# A nanobody against an OmpA family protein, mutation by mutation

The surface this nanobody covers is a patch of β-strands and adjoining loops on an OmpA family protein from Streptosporangiaceae; the target sequence may represent only one domain. The patch mixes charged side chains with threonines, glycines and a few hydrophobic residues. All structures and outcomes here are computed predictions, untested by experiment.

Target sequence: MRRHVLAALPVVAALIGPTPAAEVPDANLREAVLDLTLTVEPLQTETGDGPLTKITISSDVLFAFDRAALTPVAARHLAGIAERLRTATGTVRVDGYTDAKGTNAYNAALSRRRAESVKQELDRILGGTPAIVASGHGEADPVAPNTKGGKDDPAGRAKNRRVVIRFES

Starting nanobody: DVQLVESGGGVVQPGGSLRLSCVASGYTVSDLIHGWYRQAPGKEREKVAHIDMVGRTSYADSAKGRFTISRDESKNTVYLQMNSLRPEDTAAYYCRASDLPRFKTYWGQGTLVTVSS

In silico complex, binder last:
Amino acid sequence: MRRHVLAALPVVAALIGPTPAAEVPDANLREAVLDLTLTVEPLQTETGDGPLTKITISSDVLFAFDRAALTPVAARHLAGIAERLRTATGTVRVDGYTDAKGTNAYNAALSRRRAESVKQELDRILGGTPAIVASGHGEADPVAPNTKGGKDDPAGRAKNRRVVIRFES
Amino acid sequence: DVQLVESGGGVVQPGGSLRLSCVASGYTVSDLIHGWYRQAPGKEREKVAHIDMVGRTSYADSAKGRFTISRDESKNTVYLQMNSLRPEDTAAYYCRASDLPRFKTYWGQGTLVTVSS
């Protein structure tokens, strides 16, 4: 029973599918820590299948737009996840995904770089054990529609922009 | 079709040894994570040992120093060597495989181990 930790993130469960209506455009530096904390809770979900665990994290909080470098908020998120991984049995998978905007080749490369950034940070924290495999899948395997009725669906696209971490405990 | 078939259980005296086998089919044994679990009557199933895709192993405290998990790729088989057996090791033993990309687990039917004098 290992679901407890990231349950600090079940606030997300009540908000399954929230787009970051965080068009919070303000750059209030004094509030950065508080804003990051509030953002953290809605941005991660966890599902299980027996001893298997799948953690899904919004790319919008891990990375700036169109970038693969991790934000400072991402480092705190990943530190918490790393604690879960210390007891993982076997190889951990980190899989990156995008929405459907842009070319397939561009999205594959971006998602791969993003998954590698997450792997590097987790490796740094964990000292290289357990082994982590990072892969990018671009716009494949959407979890929500990218369009509705032929029109763009920003809420669906936001759900598709994600990193998924799978492991066994 | 993924299948796991355990064998090697039986009745042994305390202090004895058994080697359990888990023959895998439908995949190459080094492609998935494997574990041995056991369930004694009236108790919940518990992990005993695991071996990951790169061959790293881990054991429950109750098994450390007495049990060894291993695999043989030429026979597509995962083993549990059990030494210094105790009456409390009496249980049905199950092999398990985990397919992380597909997010699926597979179980064998189990093999019974009885340790009694």

Numbering runs sequentially along each chain and follows no antibody scheme. In the starting model, the binder's CDR3 lies across target residues G48 to K54, R93 and R166 to E168, while CDR2 meets the target loop at T89 and G90. Each round mutates the best design so far, the incumbent, and is compared with it.

## Round 1: R56V

The binder bearing R56V is predicted to engage the target about as tightly as the incumbent does. R56, in CDR2, only grazes target P130 and A131, and valine makes no lasting contact at all. There is apparently little to lose by removing this long, charged side chain, and the starting design stays.

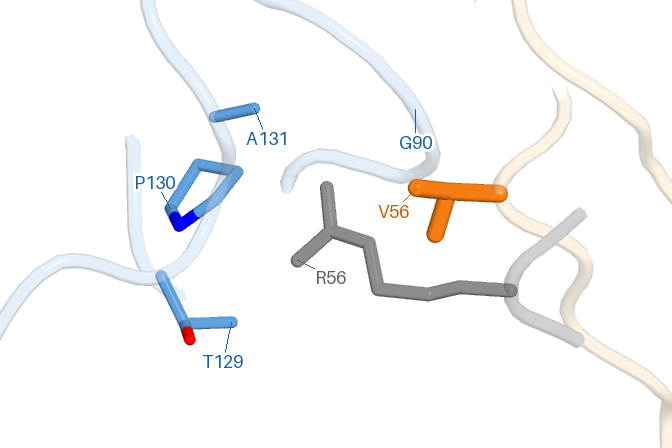
R56V near target P130 and A131, with the old side chain in gray, the new one in orange and target residues in blue. Throughout, dashed lines are the polar contacts of just the one model drawn; only those that persist from model to model count as bonds in the text.

## Round 2: D52Q

Taken alone, the D52Q variant may well bind as tightly as the incumbent, by this prediction. The CDR2 aspartate rests against target G90, whereas the longer glutamine hydrogen bonds to the backbone of target T89. In CDR3, S98 gives up its hydrogen bond to target E168 and settles against target L52, and T105 gains hydrogen bonds with target D49. The exchanges seem to cancel, and D52 is retained.

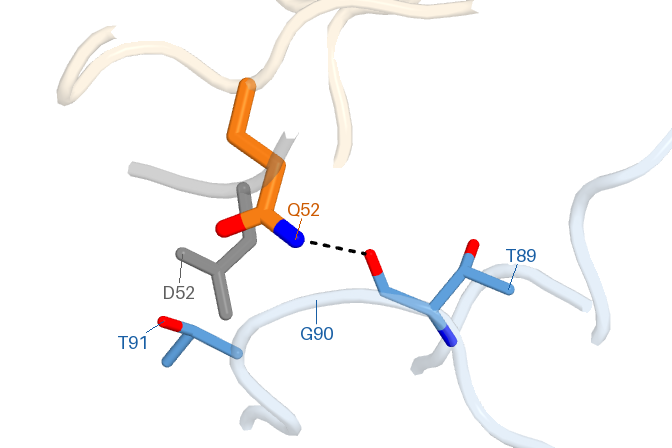
D52Q beside target T89, G90 and T91.

## Round 3: D99Y/F103G

If D99Y/F103G is applied, predicted binding falls sharply, and the pair is rejected. Both positions are in CDR3. D99 merely brushes target L52, but the F103 ring lies across target G48, D49, L52, T53 and K54. The variant cannot be placed reliably, so there are no new contacts to read. Glycine removes that whole ring, which makes it the natural suspect, though the bulky tyrosine could contribute.

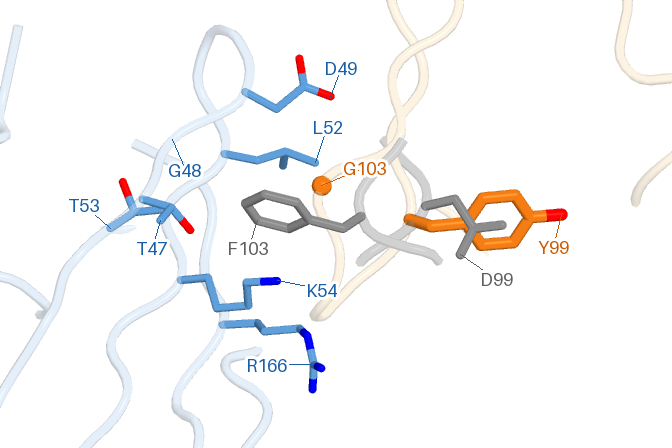
D99Y/F103G laid onto the incumbent's pose, near target G48, D49, L52, T53 and K54.

## Round 4: I33F/F103D

Think of I33F/F103D as a large predicted downgrade to binding. I33, in CDR1, had only glancing contact with target T91 and E168, and again the variant finds no dependable position on the target. Aspartate at 103 would put a small, negative group where a broad ring lay, close to the target's own D49. That is a plausible cause, but it cannot be separated from the added bulk at 33. The incumbent stands.

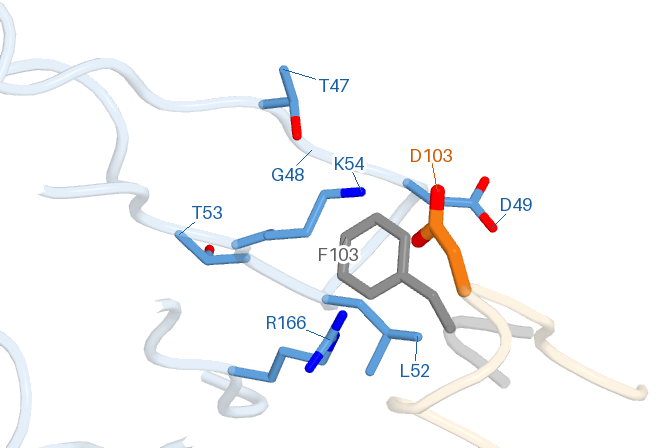
F103D laid onto the incumbent's pose, near target D49, L52 and K54.

## Round 5: R56Q

Following R56Q, the binder is expected to bind about as strongly as before. Glutamine trades the arginine's faint contact with target P130 and A131 for an equally faint one with target T129. Together with the valine, it suggests a peripheral position, indifferent to charge or polarity. R56 stays.

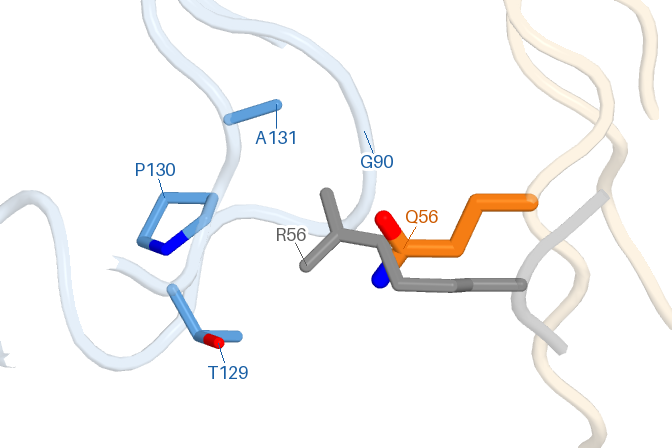
R56Q beside target T129, P130 and A131.

## Round 6: P101L

The predicted change in binding for P101L is a large increase. The CDR3 proline touches target R93; leucine keeps that contact and also reaches target H137. CDR2 engages more closely too, with D52 resting on target T91 and the M53 backbone hydrogen bonding to the same threonine.

Leucine probably suits this spot because the stem of an arginine and the face of a histidine both offer surface to a nonpolar side chain. Replacing proline also frees a backbone NH and relaxes the loop's geometry, which may help the binder seat itself. P101L becomes the incumbent.

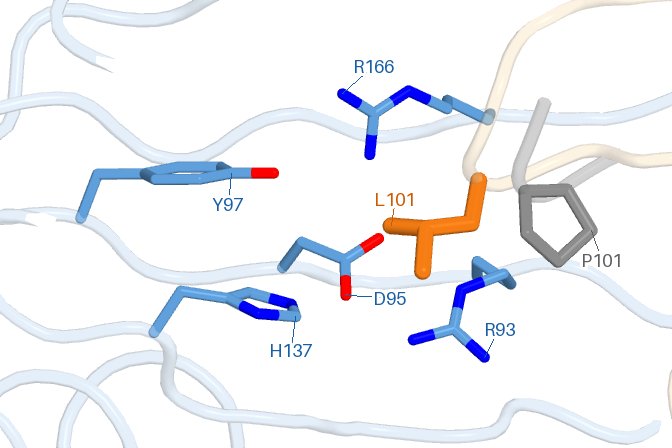
P101L with target R93 and H137, and D95, Y97 and R166 nearby.

## Round 7: F103I

The binder bearing F103I is predicted to engage the target far less tightly than the incumbent does. Isoleucine still meets target D49, L52 and K54 and picks up R166, but it leaves G48 and T53 uncovered. Although the binder's L101 gains a backbone hydrogen bond to target R166, it loses target H137, and binder D52 loses a hydrogen bond to target T91.

Here position 103 changes by itself, and hydrophobicity is evidently not enough. A flat ring can probably lie along this stretch of strand in a way that a short, branched chain cannot. F103 is kept.

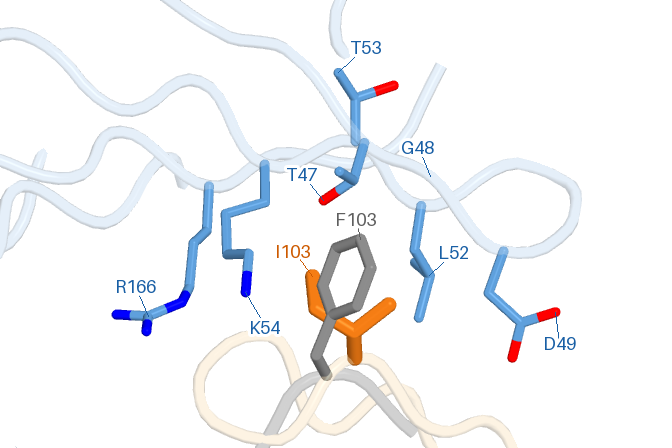
F103I against target G48, D49, L52, T53, K54 and R166.

## Round 8: D99G/L100I

The D99G/L100I variant may well bind far less tightly than the incumbent, according to the model, and it is dropped. D99 hardly reaches target L52, but L100 nestles among target V92, R93, R166 and F167, with its backbone hydrogen bonded to R166. No reliable complex emerges for the variant. Isoleucine branches closer to the backbone and may fit that niche poorly, while glycine may loosen CDR3; either could be responsible.

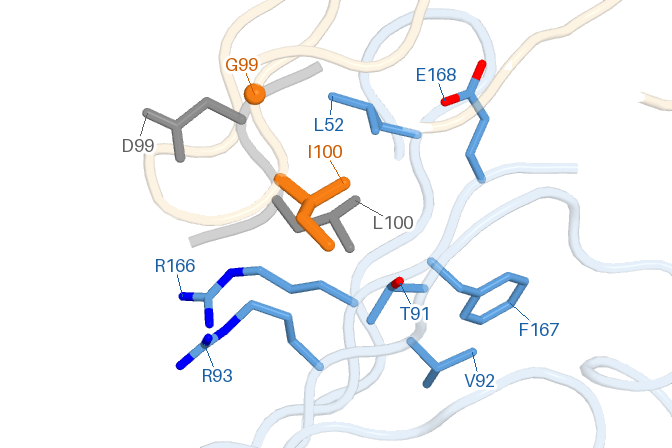
D99G/L100I near target L52, V92, R93, R166 and F167.

## Round 9: V54R

If V54R is applied, modelled binding drops steeply. The CDR2 valine sits against target A131, and so does the arginine. The losses are elsewhere: the M53 backbone no longer bonds to target T91, and L101 comes away from target H137. Both contacts arrived with P101L, so the long, charged side chain may be shifting the whole binder out of that seating. V54 remains.

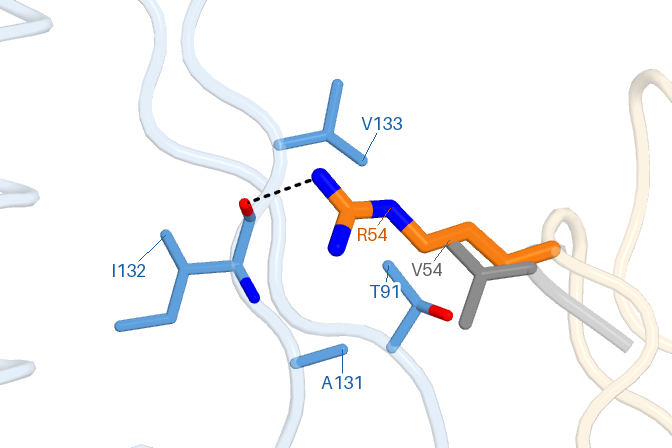
V54R beside target T91, A131, I132 and V133.

## Round 10: R56Q

Think of R56Q, now on the P101L background, as a neutral mutation for predicted binding. In this incumbent the arginine lies properly against target A131, while glutamine only skims it. Even that fuller contact appears to be worth little, and the incumbent is unchanged.

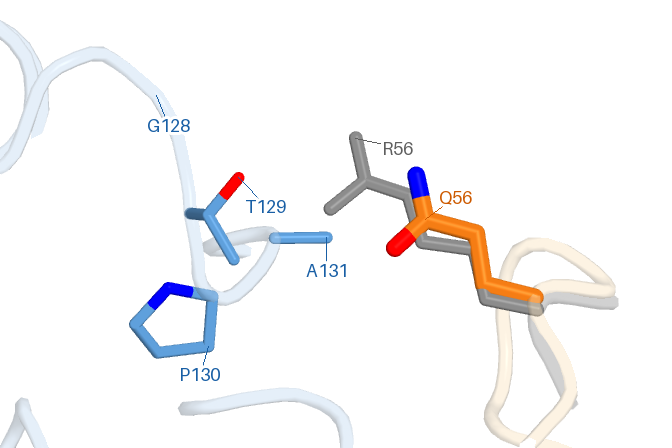
R56Q near target G128, T129, P130 and A131.

## Round 11: S58Y/T105L

Following S58Y/T105L, the binder is predicted to bind more strongly. Position 58, in CDR2, has no persistent target contact as either serine or tyrosine. At 105, in CDR3, leucine covers the same target P51 and L52 that threonine did, and the binder's M53 gains contact with target V133.

Leucine is a better chemical match for those nonpolar partners than threonine with its hydroxyl. Still, the mutations arrive together, and an indirect effect of the tyrosine is possible. Both are carried forward.

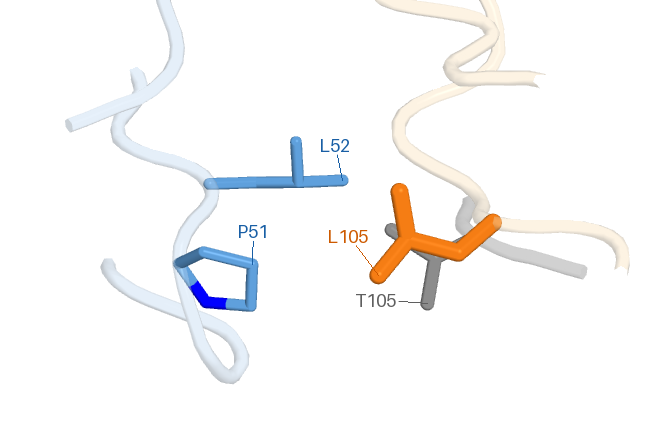
T105L against target P51 and L52.

## Round 12: L101R/K104R

The computed change in binding for L101R/K104R is a decrease. Position 104, in CDR3, grazes target L52 with either side chain. Arginine at 101 looks productive, keeping contact with target R93 and H137 while adding a hydrogen bond to H137 and a salt bridge to target D141. However, it also brings a positive charge close to R93. Repulsion and the cost of desolvating that charge may outweigh the new bonds, though K104R is not tested separately. The pair is discarded.

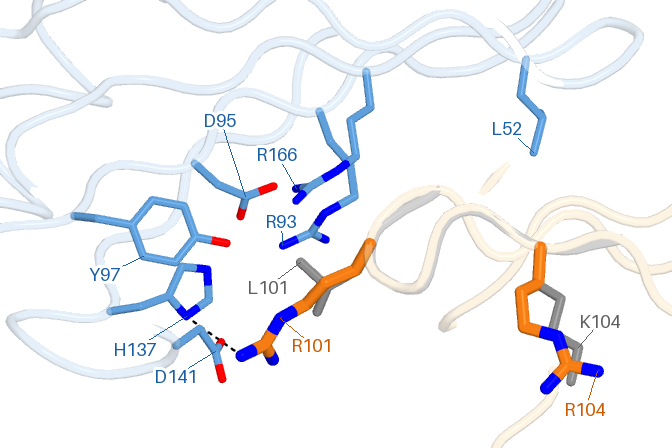
L101R/K104R with target L52, R93, H137 and D141.

## Round 13: L100W/L101V

The binder bearing L100W/L101V is expected to engage the target much less tightly than the incumbent does. Between them, the original leucines cover target V92, R93, H137, R166 and F167, and with both replaced the model cannot settle on a binding mode. Tryptophan may be too large for the niche at 100, and valine too short to reach H137 from 101. Both leucines stay.

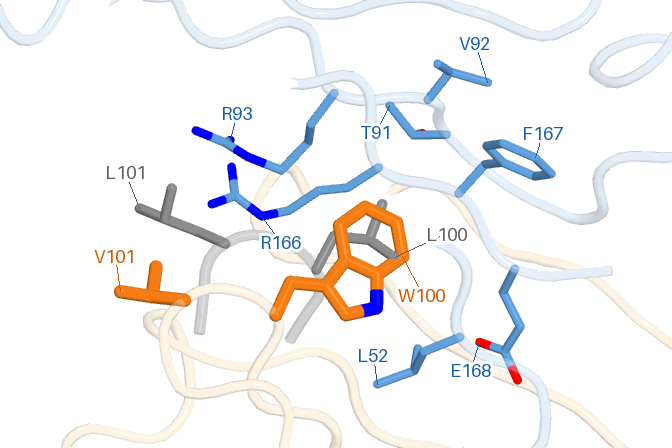
L100W/L101V near target V92, R93, R166 and F167.

## Round 14: F103Y

Taken alone, F103Y may well weaken binding, the prediction suggests. Tyrosine keeps the ring against target G48, D49, L52 and T53 and makes hydrogen bonds to the backbone of target T47, G48, D49 and L52, but it loses target K54. Those bonds may only repay the cost of stripping water from the hydroxyl, while displacing the ring slightly. The predicted loss is milder than with isoleucine, consistent with a preference for an aromatic shape, but phenylalanine is retained.

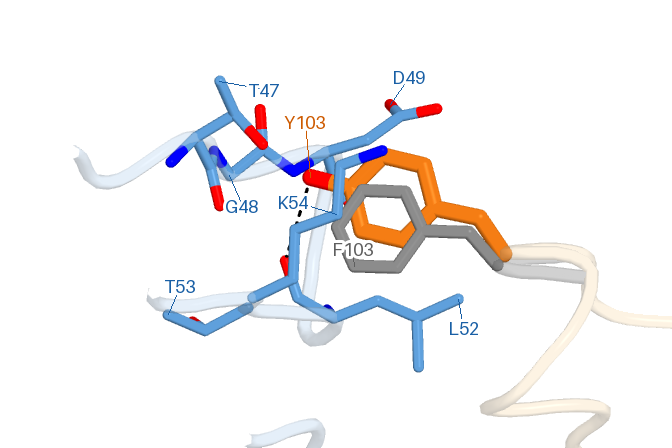
F103Y alongside target T47, G48, D49, L52, T53 and K54.

## Round 15: R96G

If R96G is applied, predicted binding goes down. R96, at the base of CDR3, forms a salt bridge with target E168, and glycine offers no contact in its place. The simplest reading is that the charge pair matters, although glycine could also make the loop floppier. R96 is kept.

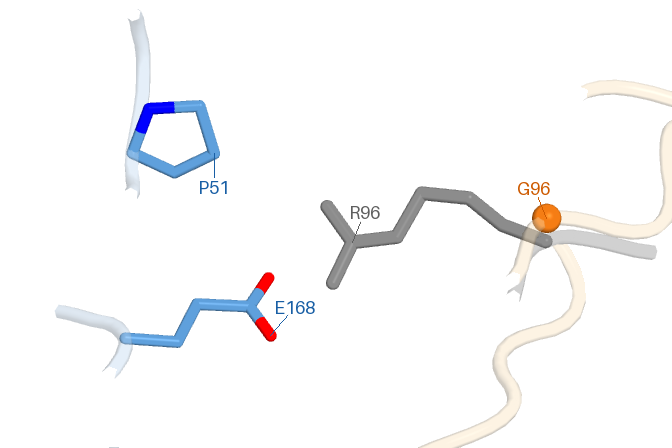
R96G near target P51 and E168.

## Round 16: L32F/I33D

Think of L32F/I33D as a predicted upgrade to binding. Both lie in CDR1, where position 32 makes no sustained target contact before or after. I33 rested on target G90 and T91; aspartate stays against T91 and hydrogen bonds to both its backbone and its side chain. Meanwhile the binder's framework K47 forms a salt bridge with target E168, Y58 reaches target G90, and L100 adds target T91.

A carboxylate is a good acceptor for a threonine's hydroxyl and backbone NH, so it offers an attractive explanation, but F32 may help by shaping the loop. The pair joins the incumbent.

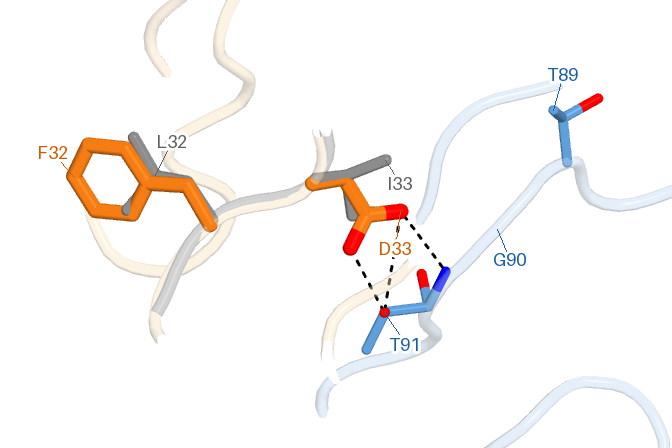
L32F/I33D beside target T89, G90 and T91.

## Round 17: H50L/L101D

Following H50L/L101D, the binder is modelled to bind more weakly. In CDR2, leucine at 50 touches target T89 just as histidine did. Aspartate at 101 loses target R93 and H137 and the backbone hydrogen bond to target R166, and it sits near the like charge of target D95. Binder D33 gains target G90, but Y58 leaves it, and both K47 and S98 let go of target E168.

With R93 and D95 so close together, either charge at 101 may meet a repulsive neighbor. H50L could share the blame, and neither mutation is kept.

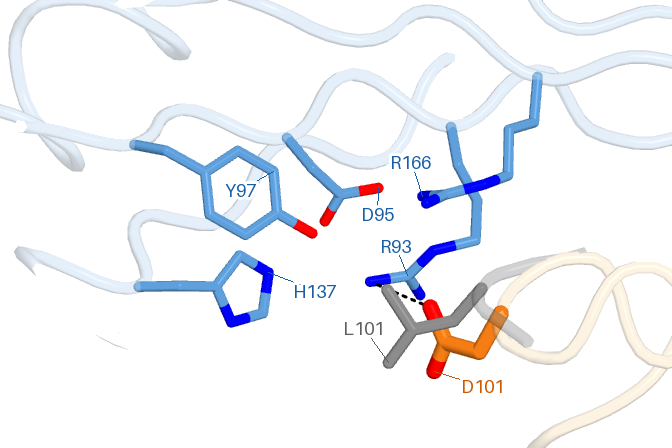
L101D with target R93, D95, H137 and R166.

## Round 18: D33N/F103R

The predicted change in binding for D33N/F103R is a decrease. Asparagine keeps the hydrogen bond to the backbone of target T91 and touches target G90, but loses the bond to the threonine side chain. Arginine at 103 hydrogen bonds to target T47 and the G48 backbone, yet abandons most of the surface the ring covered and lies against the similarly charged target K54. Binder M53 swaps target V133 for R93, K47 loses its salt bridge to target E168, and Y58 loses target G90. Either mutation could account for the decline, and the incumbent holds.

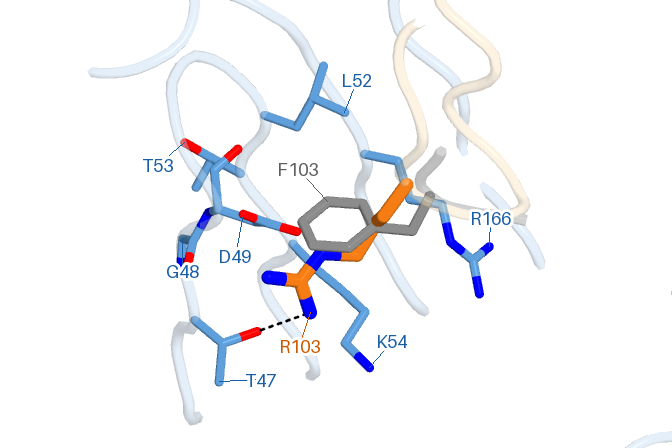
F103R near target T47, G48 and K54.

## The resulting design

The best design is the round 16 incumbent, L32F/I33D/S58Y/P101L/T105L. It is predicted to bind far better than the starting nanobody, and its interface is modelled with confidence.

Final sequence: DVQLVESGGGVVQPGGSLRLSCVASGYTVSDFDHGWYRQAPGKEREKVAHIDMVGRTYYADSAKGRFTISRDESKNTVYLQMNSLRPEDTAAYYCRASDLLRFKLYWGQGTLVTVSS

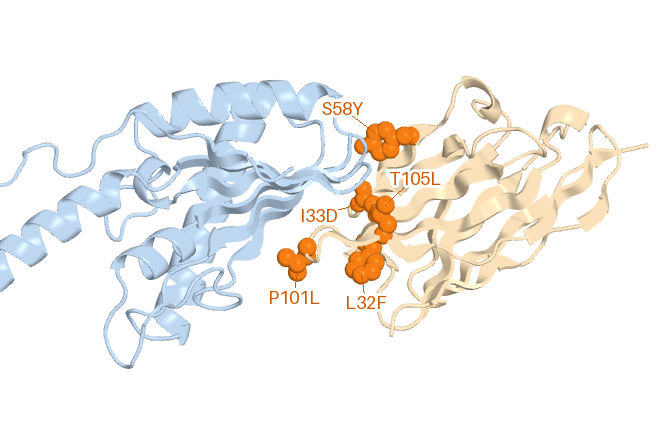
The whole final complex, with the target in pale blue, the binder in pale orange and the side chains that differ from the start as orange spheres.

## What this target wants from a binder

The predictions favor a nonpolar CDR3, even though much of the surface beneath it is charged. Binder position 103 wants phenylalanine, spread over target G48, D49 and L52 to K54; isoleucine and even tyrosine fall short. Position 101 favors leucine, spanning target R93 and H137. Leucine also appears well suited to 100, between target R93, R166 and F167, and to 105, over target P51 and L52, though those positions change only in pairs.

Polar groups are favored where they have a definite partner. The binder's R96 pairs with target E168, supported by K47 and S98. Target T91 takes hydrogen bonds from the M53 backbone and from D33, whose benefit cannot be separated from that of F32. Binder position 54 is best left as a compact valine against target A131, while 56 tolerates valine or glutamine and 52 accepts glutamine in the starting background.

The models argue against removing the ring at 103 or the arginine at 96, placing arginine at 54, and, more tentatively, putting either charge at 101 or 103. They also caution against valuing extra hydrogen bonds or salt bridges for their own sake, since on this surface such bonds repeatedly fail to make up for lost nonpolar fit or a nearby like charge.